Designing a minibinder against a bacterial Toprim domain-containing protein

The target is a bacterial Toprim domain-containing protein, or possibly one domain of it: MEIEDRRAEQILEVIKALHEVNRLVPIIVEGKRDRRALRSLGITGEVILLHGGKTIYEFCEDILKQHERFILLLDRDERGEALQKILSSYLKGHYEEFSLFRNILKSLCQSDIKEIEDLPALLRRLTGKPVESPVCPPLE

The starting design is a 91-residue minibinder: MEEESDDEESAEHKELDAELLEIFQEVLDRISPDEDDFDDEERAVYEEMKELLEEAKEDGFTPEFFTEFLRLYAKFARLKVKRRRRRRRRQ

Predicted starting complex, target first:
Amino acid sequence: MEIEDRRAEQILEVIKALHEVNRLVPIIVEGKRDRRALRSLGITGEVILLHGGKTIYEFCEDILKQHERFILLLDRDERGEALQKILSSYLKGHYEEFSLFRNILKSLCQSDIKEIEDLPALLRRLTGKPVESPVCPPLE
Amino acid sequence: MEEESDDEESAEHKELDAELLEIFQEVLDRISPDEDDFDDEERAVYEEMKELLEEAKEDGFTPEFFTEFLRLYAKFARLKVKRRRRRRRRQ
């Protein structure tokens, strides 16, 4: 269907641009499954996990020692929205374009998914093509 | 499949385009306060993004628009990274 093809193509273009920016700017996601999903889509740059061994403040202080800008790709559920607000407050002036990629993906994915980890399956459904082998490796 | 998907898809399509317009316009609105600090490359890329968005208001948010605008955006981001590296070296 043309509408679903257009949306799939738009999402693929967003992923290509995300890959280009991610060569220089790390992406922050909630967990390993989100990172695995991004890897399966061809994202090769640094992806930082928001892990619970630290307070959010400690996490932000640590990543700011190594990076000046960040792409925030947190989930669109209530927890992800709350984390987005907290992180954007601590990273004020350091995150890229104040959620461009998150907002575009939110609009293009609509209500079909709420987590980054579901993005590859959505693309398979929209394109009508089986994912030949974006098999995420087991957790290490 | 058995529903009147054309009407629902058309309404969703128009709503999606309105959301996309706001998103891309906000990108440019957040960049514009820094115009006095742009070098020539950054300014050229910024002006091209503005022209593309104006065209999209009439032509819609086609895949071609996404290709061009997002490539310019990624180029702009790389230019900003390069400039920050030069400023740090000069300190």

The binder lays its first and third helices against a mostly helical face of the target. The first covers the target's Leu100, Ile104 and Leu108 and forms a salt bridge with its Arg6. The third runs from the target's Gln10 and Val14 toward its Leu24, while the loop just before this helix hydrogen bonds to the target's Arg6 and Gln10.

All structures and outcomes here come from computational predictions assessed at the interface, and none is measured. Each round makes substitutions in the binder and compares the result with the running best, initially the starting design.

Problem: Binder Phe66, in the third helix, packs against target Gln10, Glu13, Val14 and Leu108. What does adding a hydroxyl through F66Y do?

Solution: The calculation disfavors it. Tyr66 keeps only the packing on Gln10. In this pose, the polar hydroxyl may keep the ring from settling against the nonpolar Val14 and Leu108.

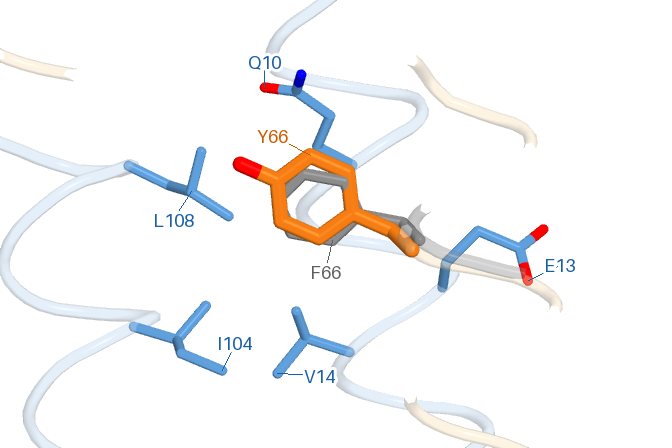
F66Y near target Gln10, Glu13, Val14 and Leu108, with the old side chain gray, the new one orange and target residues blue. Each close-up shows one of several predicted models, with close polar atoms joined by dashes; only those that persist from model to model count as bonds in the text.

Problem: Binder Ala74, farther along that helix, only grazes target Ala17, Glu20 and Val21. How does A74Y fare?

Solution: It is predicted to be helpful and becomes the running best. Tyr74 packs on target Val21 and Phe101, and the pose shifts, with binder Leu70 gaining target Phe101 and Ile104 while some other contacts lapse. The ring probably covers nonpolar surface that alanine cannot reach.

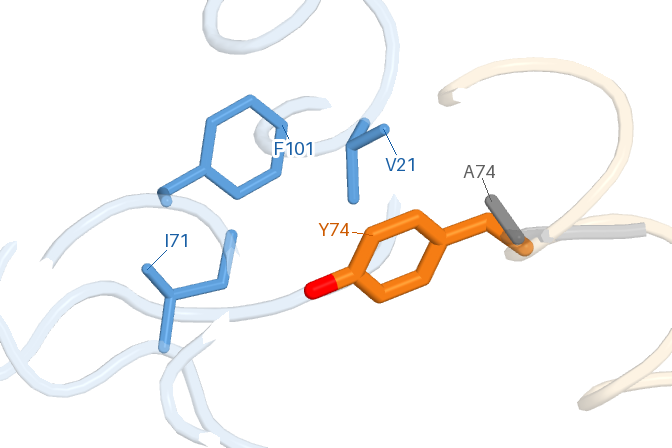
A74Y near target Val21, Ile71 and Phe101, with the old binder laid onto the new pose.

Problem: In the binder's first helix, Glu26 has no steady partner and Val27 rests on target Leu100. What comes of E26F + V27Y?

Solution: The pair is predicted to be harmful. Phe26 finds no lasting contact, while Tyr27 hydrogen bonds to target Ser99, Asn103 and the Leu100 backbone. Elsewhere, binder Phe61 loses its backbone hydrogen bonds, which may offset those gains. The two substitutions' effects cannot be separated.

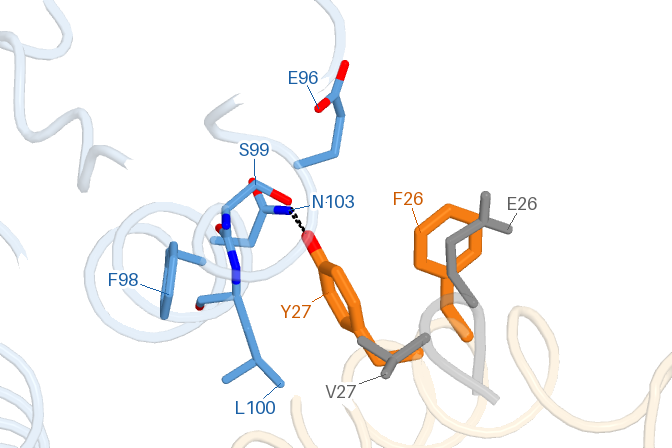
E26F + V27Y, with target Glu96, Phe98, Ser99, Leu100 and Asn103.

Problem: Binder Phe61, in the loop, makes backbone hydrogen bonds to target Arg6 and Gln10, and binder Tyr73, in the third helix, packs on target Leu100. What is the effect of F61L + Y73W?

Solution: This combination is disfavored. Trp73 spreads over target Val21, Phe98, Leu100 and Phe101, but Leu61 bonds only to Arg6, and binder Pro63 leaves target Glu9 and Gln10. Wider coverage at one end may not repay loosening at the other.

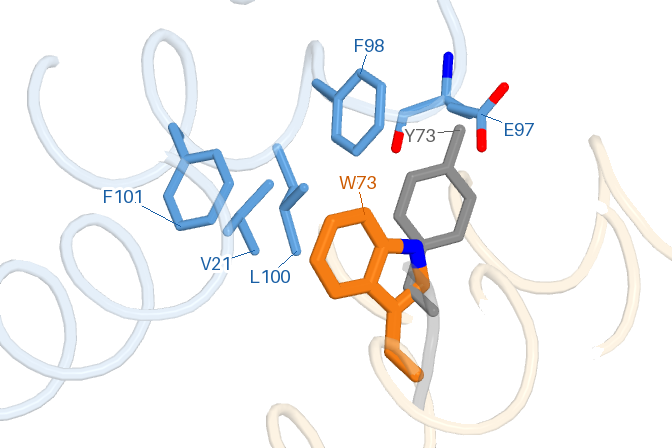
Y73W beside target Val21, Glu97, Phe98, Leu100 and Phe101.

Problem: What happens with F61L alone, at that same loop position bonded to target Arg6 and Gln10?

Solution: The calculation disfavors it too. Leu61 hardly reaches either partner, suggesting that the phenylalanine ring helps position the loop backbone in this pose. F61L could therefore account for the previous result, leaving the worth of Trp73 unsettled.

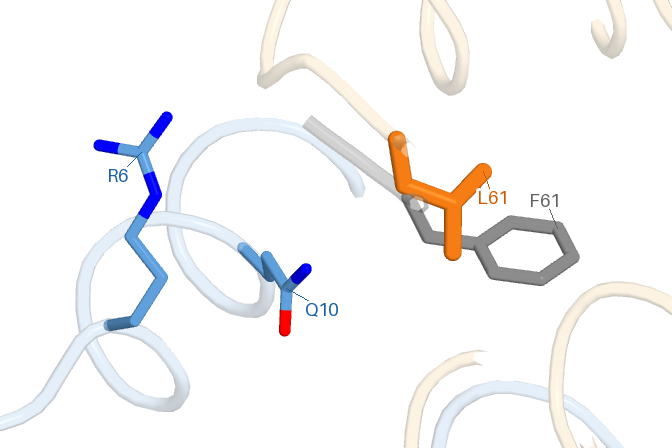
F61L with target Arg6 and Gln10.

Problem: Binder Pro63, at the start of the third helix, packs on target Glu9, Gln10 and Glu13. Binder Phe66 now touches target Gln10, Val14, Ile104 and Leu108. How does P63N + F66L compare?

Solution: It is predicted to be very harmful. Asn63 hydrogen bonds to Glu9, while Leu66 touches only Gln10 and Glu13. Losing the ring's reach to the nonpolar residues is a plausible cause, though neither substitution is tested alone.

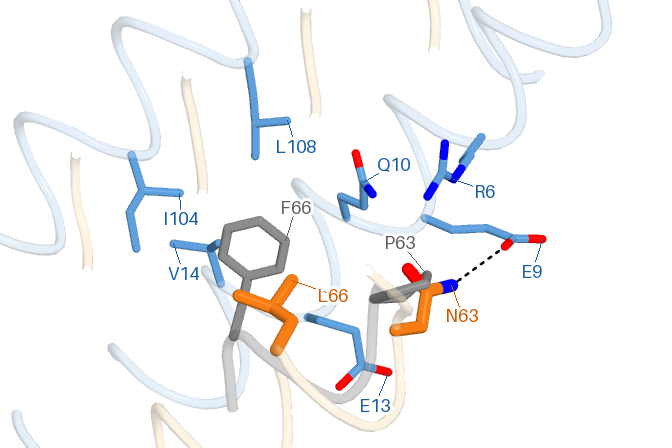
P63N + F66L among target Glu9, Gln10, Glu13, Val14, Ile104 and Leu108.

Problem: Binder Val27 sits against target Leu100. What does the slightly longer side chain of V27L change?

Solution: It is predicted to be harmless, with no gain, so valine stays. Leu27 packs on the same Leu100, and the extra carbon apparently finds nothing new to cover.

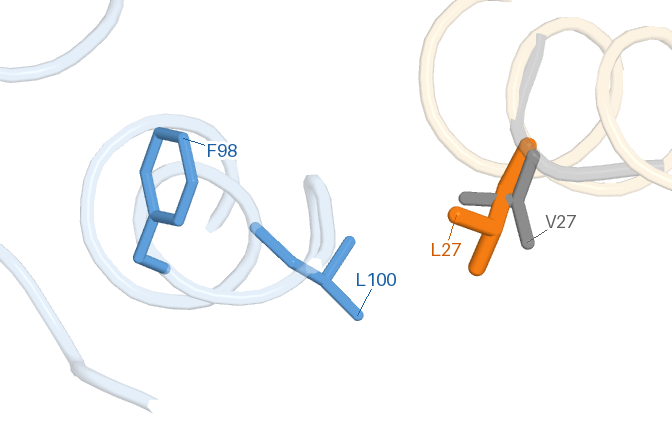
V27L next to target Phe98 and Leu100.

Problem: Binder Leu20, in the first helix, packs on target Leu108. What follows from exchanging it for its isomer in L20I?

Solution: The calculation strongly disfavors it. The complex can no longer be placed with confidence, so there are no reliable contacts to explain why.

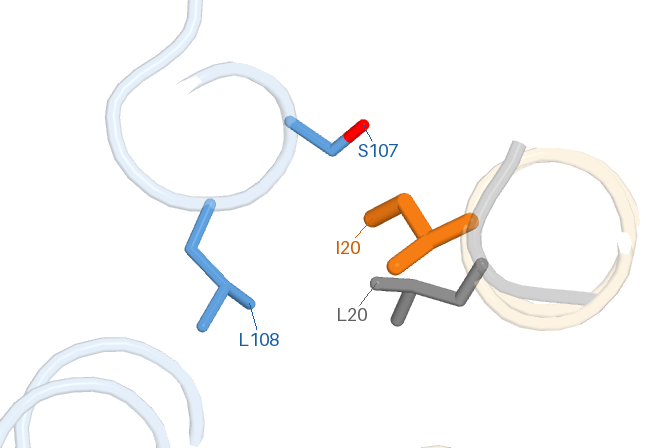
L20I near target Ser107 and Leu108, with the variant laid onto the earlier design's pose.

Problem: In the same helix, binder Leu16 packs on target Ser107 and Leu108, and binder Ile23 on target Asn103 and Ile104. What does L16A + I23R do?

Solution: The predicted harm is large. Ala16 just brushes target Ile3, and Arg23 scarcely meets Asn103 and Ser107. The pose shifts, and binder Glu19 and Phe61 lose their hydrogen bonds. Shrinking one nonpolar side chain and charging another probably undoes this helix's packing, though their shares are unknown.

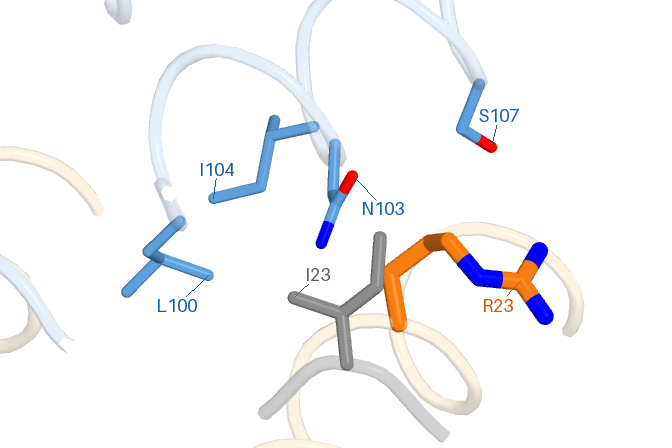
I23R with target Leu100, Asn103, Ile104 and Ser107.

Problem: Binder Pro63 lies against target Glu9, Gln10 and Glu13. How does P63Q fare?

Solution: The calculation favors it, and the running best now carries A74Y + P63Q. Gln63 hydrogen bonds to Gln10, a bond proline cannot donate, and its flexible amide seems suited to this polar patch. The pose shifts, bringing binder Phe66 and Leu70 onto target Glu13. Binder Phe61 loses its backbone bonds, so these are evidently dispensable in the new arrangement.

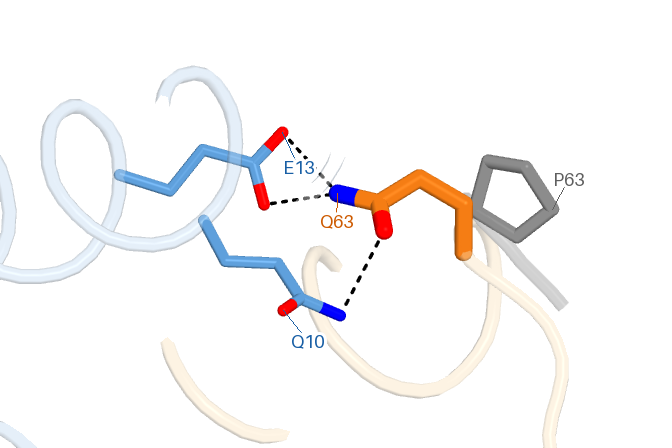
P63Q beside target Gln10 and Glu13, with the old binder laid onto the new pose.

Problem: Binder Phe66 now packs on target Gln10, Glu13, Val14 and Ile104. What happens when F66Q puts an amide here?

Solution: It is strongly disfavored. Gln66 hydrogen bonds to the side chain and backbone of Gln10 but leaves the other partners, and binder Gln63 loses its own bond to Gln10. The new bonds seem a poor exchange for a broad aromatic surface.

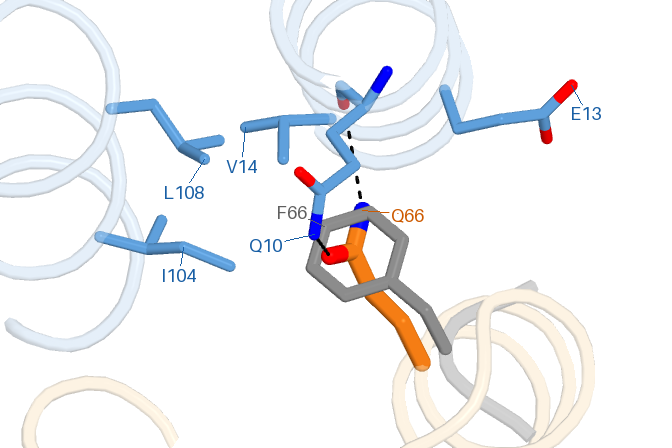
F66Q among target Gln10, Glu13, Val14, Ile104 and Leu108.

Problem: Binder Tyr73 packs on target Leu100 and Phe101 and hydrogen bonds to the backbone of target Glu97. What is the outcome of Y73L?

Solution: It is predicted to be very harmful. Leu73 retains only Leu100. Tyrosine likely suits this spot because its ring covers nonpolar surface while its hydroxyl reaches the backbone, and leucine cannot do both.

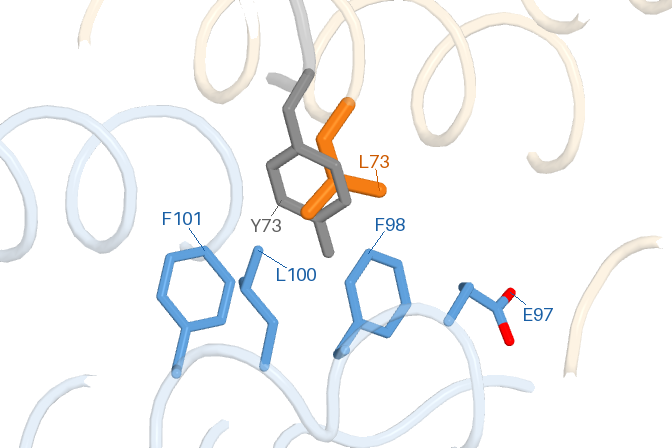
Y73L with target Glu97, Phe98, Leu100 and Phe101.

Problem: Binder Leu20 now rests on target Ile104 and Leu108. How does the design respond to L20F?

Solution: The calculation is indifferent, and leucine stays. Phe20 keeps both partners and adds target Gln10, while binder Leu16 loses target Leu108. The gain and loss may cancel.

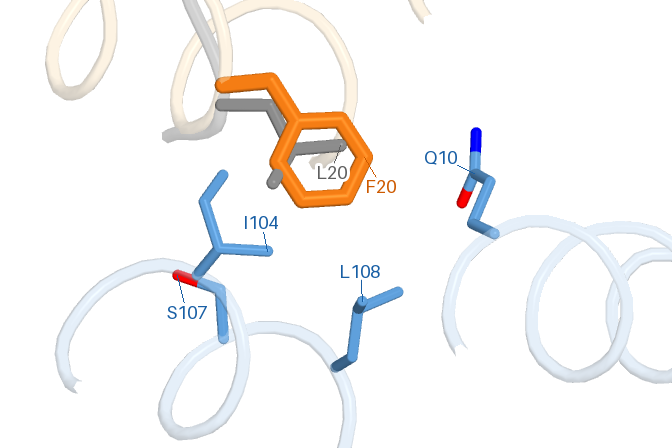
L20F near target Gln10, Ile104, Ser107 and Leu108.

Problem: Besides binder Leu20 on target Ile104 and Leu108, consider binder Arg78 in the third helix. It packs on target Glu20 and Leu24, bonds to the Glu20 backbone and sits near the like-charged target Arg23. What does L20V + R78A do?

Solution: The pair is predicted to be harmless, but brings no gain and is set aside. Val20 keeps Ile104, and Ala78 only skims Leu24. Relief of charge repulsion might balance the lost packing. Valine branches next to the backbone just as isoleucine does, so branching alone does not explain the earlier L20I result.

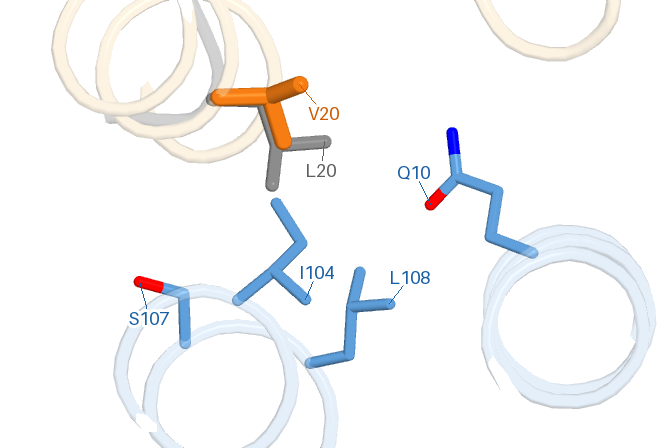
L20V near target Gln10, Ile104, Ser107 and Leu108.

Problem: Binder Glu19, in the first helix, hydrogen bonds to target Ser107. What is the effect of E19I?

Solution: The calculation neither favors nor disfavors it, so glutamate stays. Ile19 makes little contact with Ser107, suggesting that the hydrogen bond contributes little.

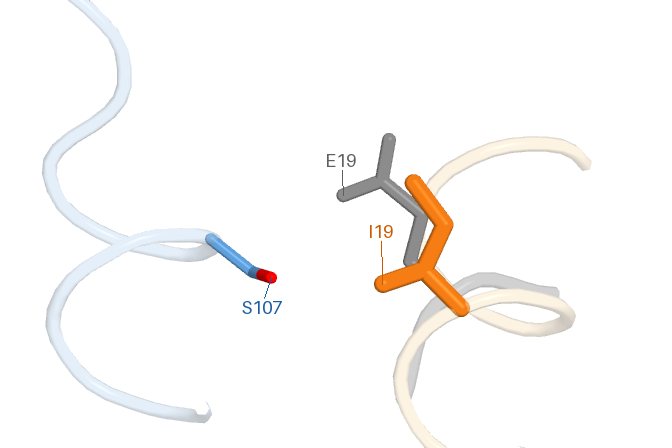
E19I beside target Ser107.

Problem: Binder Phe66 packs on target Gln10, Glu13, Val14 and Ile104, and binder Tyr74 now lies on target Ala17 and Glu20. What comes of F66Y + Y74P?

Solution: The pair is favored and joins Gln63 in the running best. Tyr66 packs on Gln10 and Glu13 and hydrogen bonds to the Gln10 backbone. Pro74 packs on Ala17, Glu20 and Val21, and binder Arg78 gains a salt bridge to Glu20. Proline often strains a helix, but its compact ring may fit closely here. F66Y alone is disfavored in the starting design, so the difference could come from Pro74, the altered pose or both.

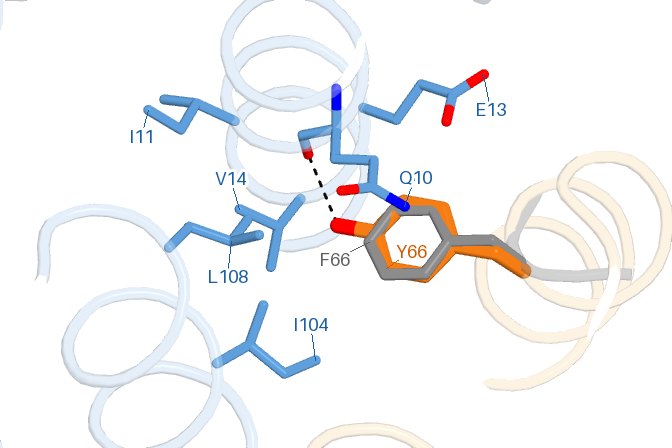
F66Y among target Gln10, Ile11, Glu13, Val14, Ile104 and Leu108.

Problem: Binder Asp17, in the first helix, forms a salt bridge with target Arg6. What happens when D17N keeps the shape and removes the charge?

Solution: The calculation strongly disfavors it. Asn17 has no steady partner, and binder Thr67 loses its packing on target Glu13. With size almost unchanged, the negative charge is probably what matters.

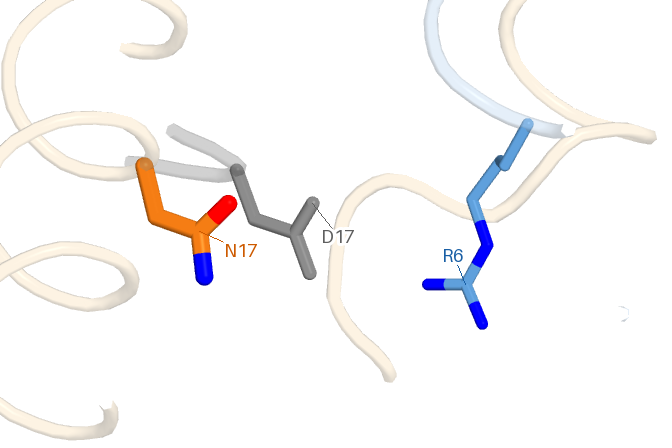
D17N with target Arg6.

Problem: Binder Arg78 packs on target Glu20 and Leu24 and pairs its charge with Glu20, close to target Arg23. How does R78V fare?

Solution: It is predicted to make no real difference, and arginine stays. Val78 keeps only Leu24. Attraction to Glu20 and repulsion from Arg23 may roughly cancel, making the charge expendable.

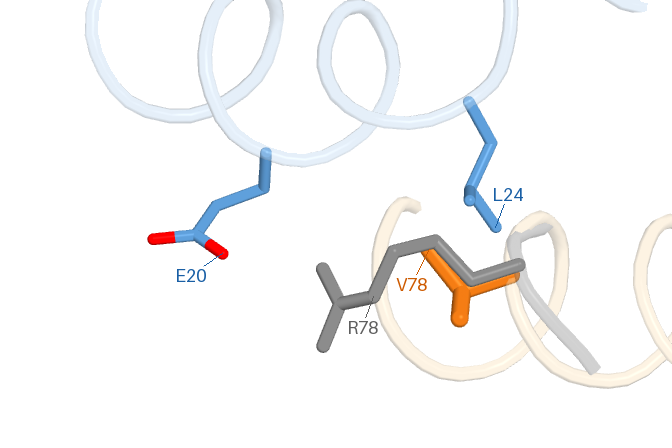
R78V next to target Glu20 and Leu24.

Problem: Binder Val27 still packs on target Leu100. What does the polar substitution V27N do?

Solution: It is predicted to be harmless but no better, so it is not kept. Asn27 stays on Leu100 and adds a hydrogen bond to the backbone of target Glu97. Modestly sized side chains seem interchangeable here.

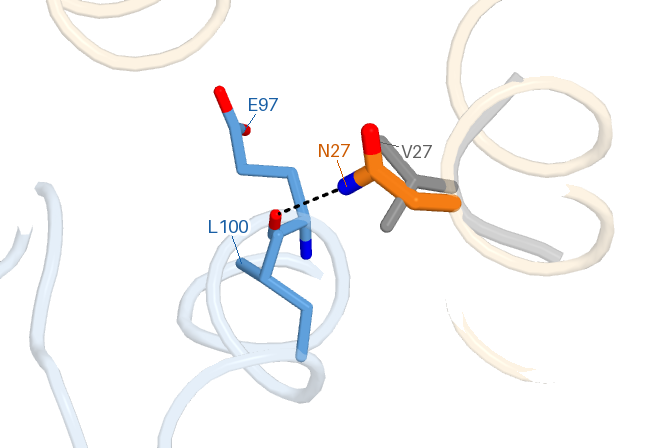
V27N beside target Glu97 and Leu100.

The overall best design carries P63Q + F66Y + A74P, with position 74 having passed through tyrosine. The calculation strongly favors it over the start, and its predicted interface is confident.

Its sequence is: MEEESDDEESAEHKELDAELLEIFQEVLDRISPDEDDFDDEERAVYEEMKELLEEAKEDGFTQEFYTEFLRLYPKFARLKVKRRRRRRRRQ

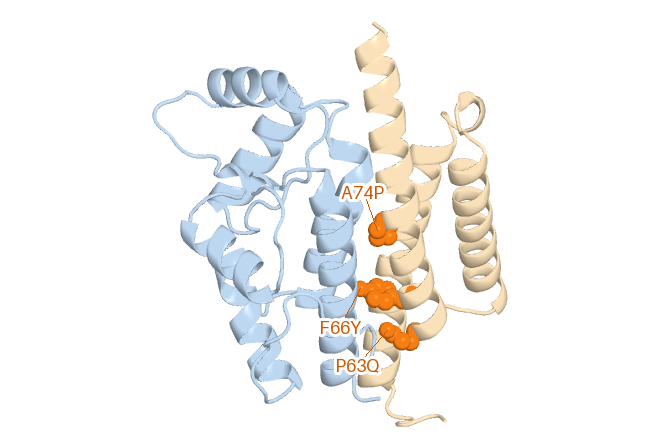
The whole final complex, with the target pale blue, the binder pale orange and the side chains that differ from the start as orange spheres.

For this target, the predictions favor nonpolar cover over its Leu100, Ile104 and Leu108, supplied by binder Leu16, Leu20, Ile23 and Phe24. Binder Tyr73 adds a ring against target Leu100 and Phe101 and a hydroxyl for the backbone of target Glu97. They also favor a negative charge at binder position 17, facing target Arg6.

Along the target's first helix, they favor glutamine at binder position 63 to hydrogen bond with target Gln10 and Glu13, and an aromatic ring at 66, with tyrosine favored only alongside Gln63 and Pro74. Position 74 does best with a side chain that packs against the target's Ala17 to Val21 stretch. Binder positions 19, 27 and 78 tolerate some variety without gain.

The predictions argue against neutralizing binder Asp17, replacing the rings at 66 or 73 with smaller side chains, isoleucine at 20, leucine at 61, and stripping the nonpolar packing from 16 and 23 together. A new hydrogen bond is not expected to strengthen binding when it costs broad packing.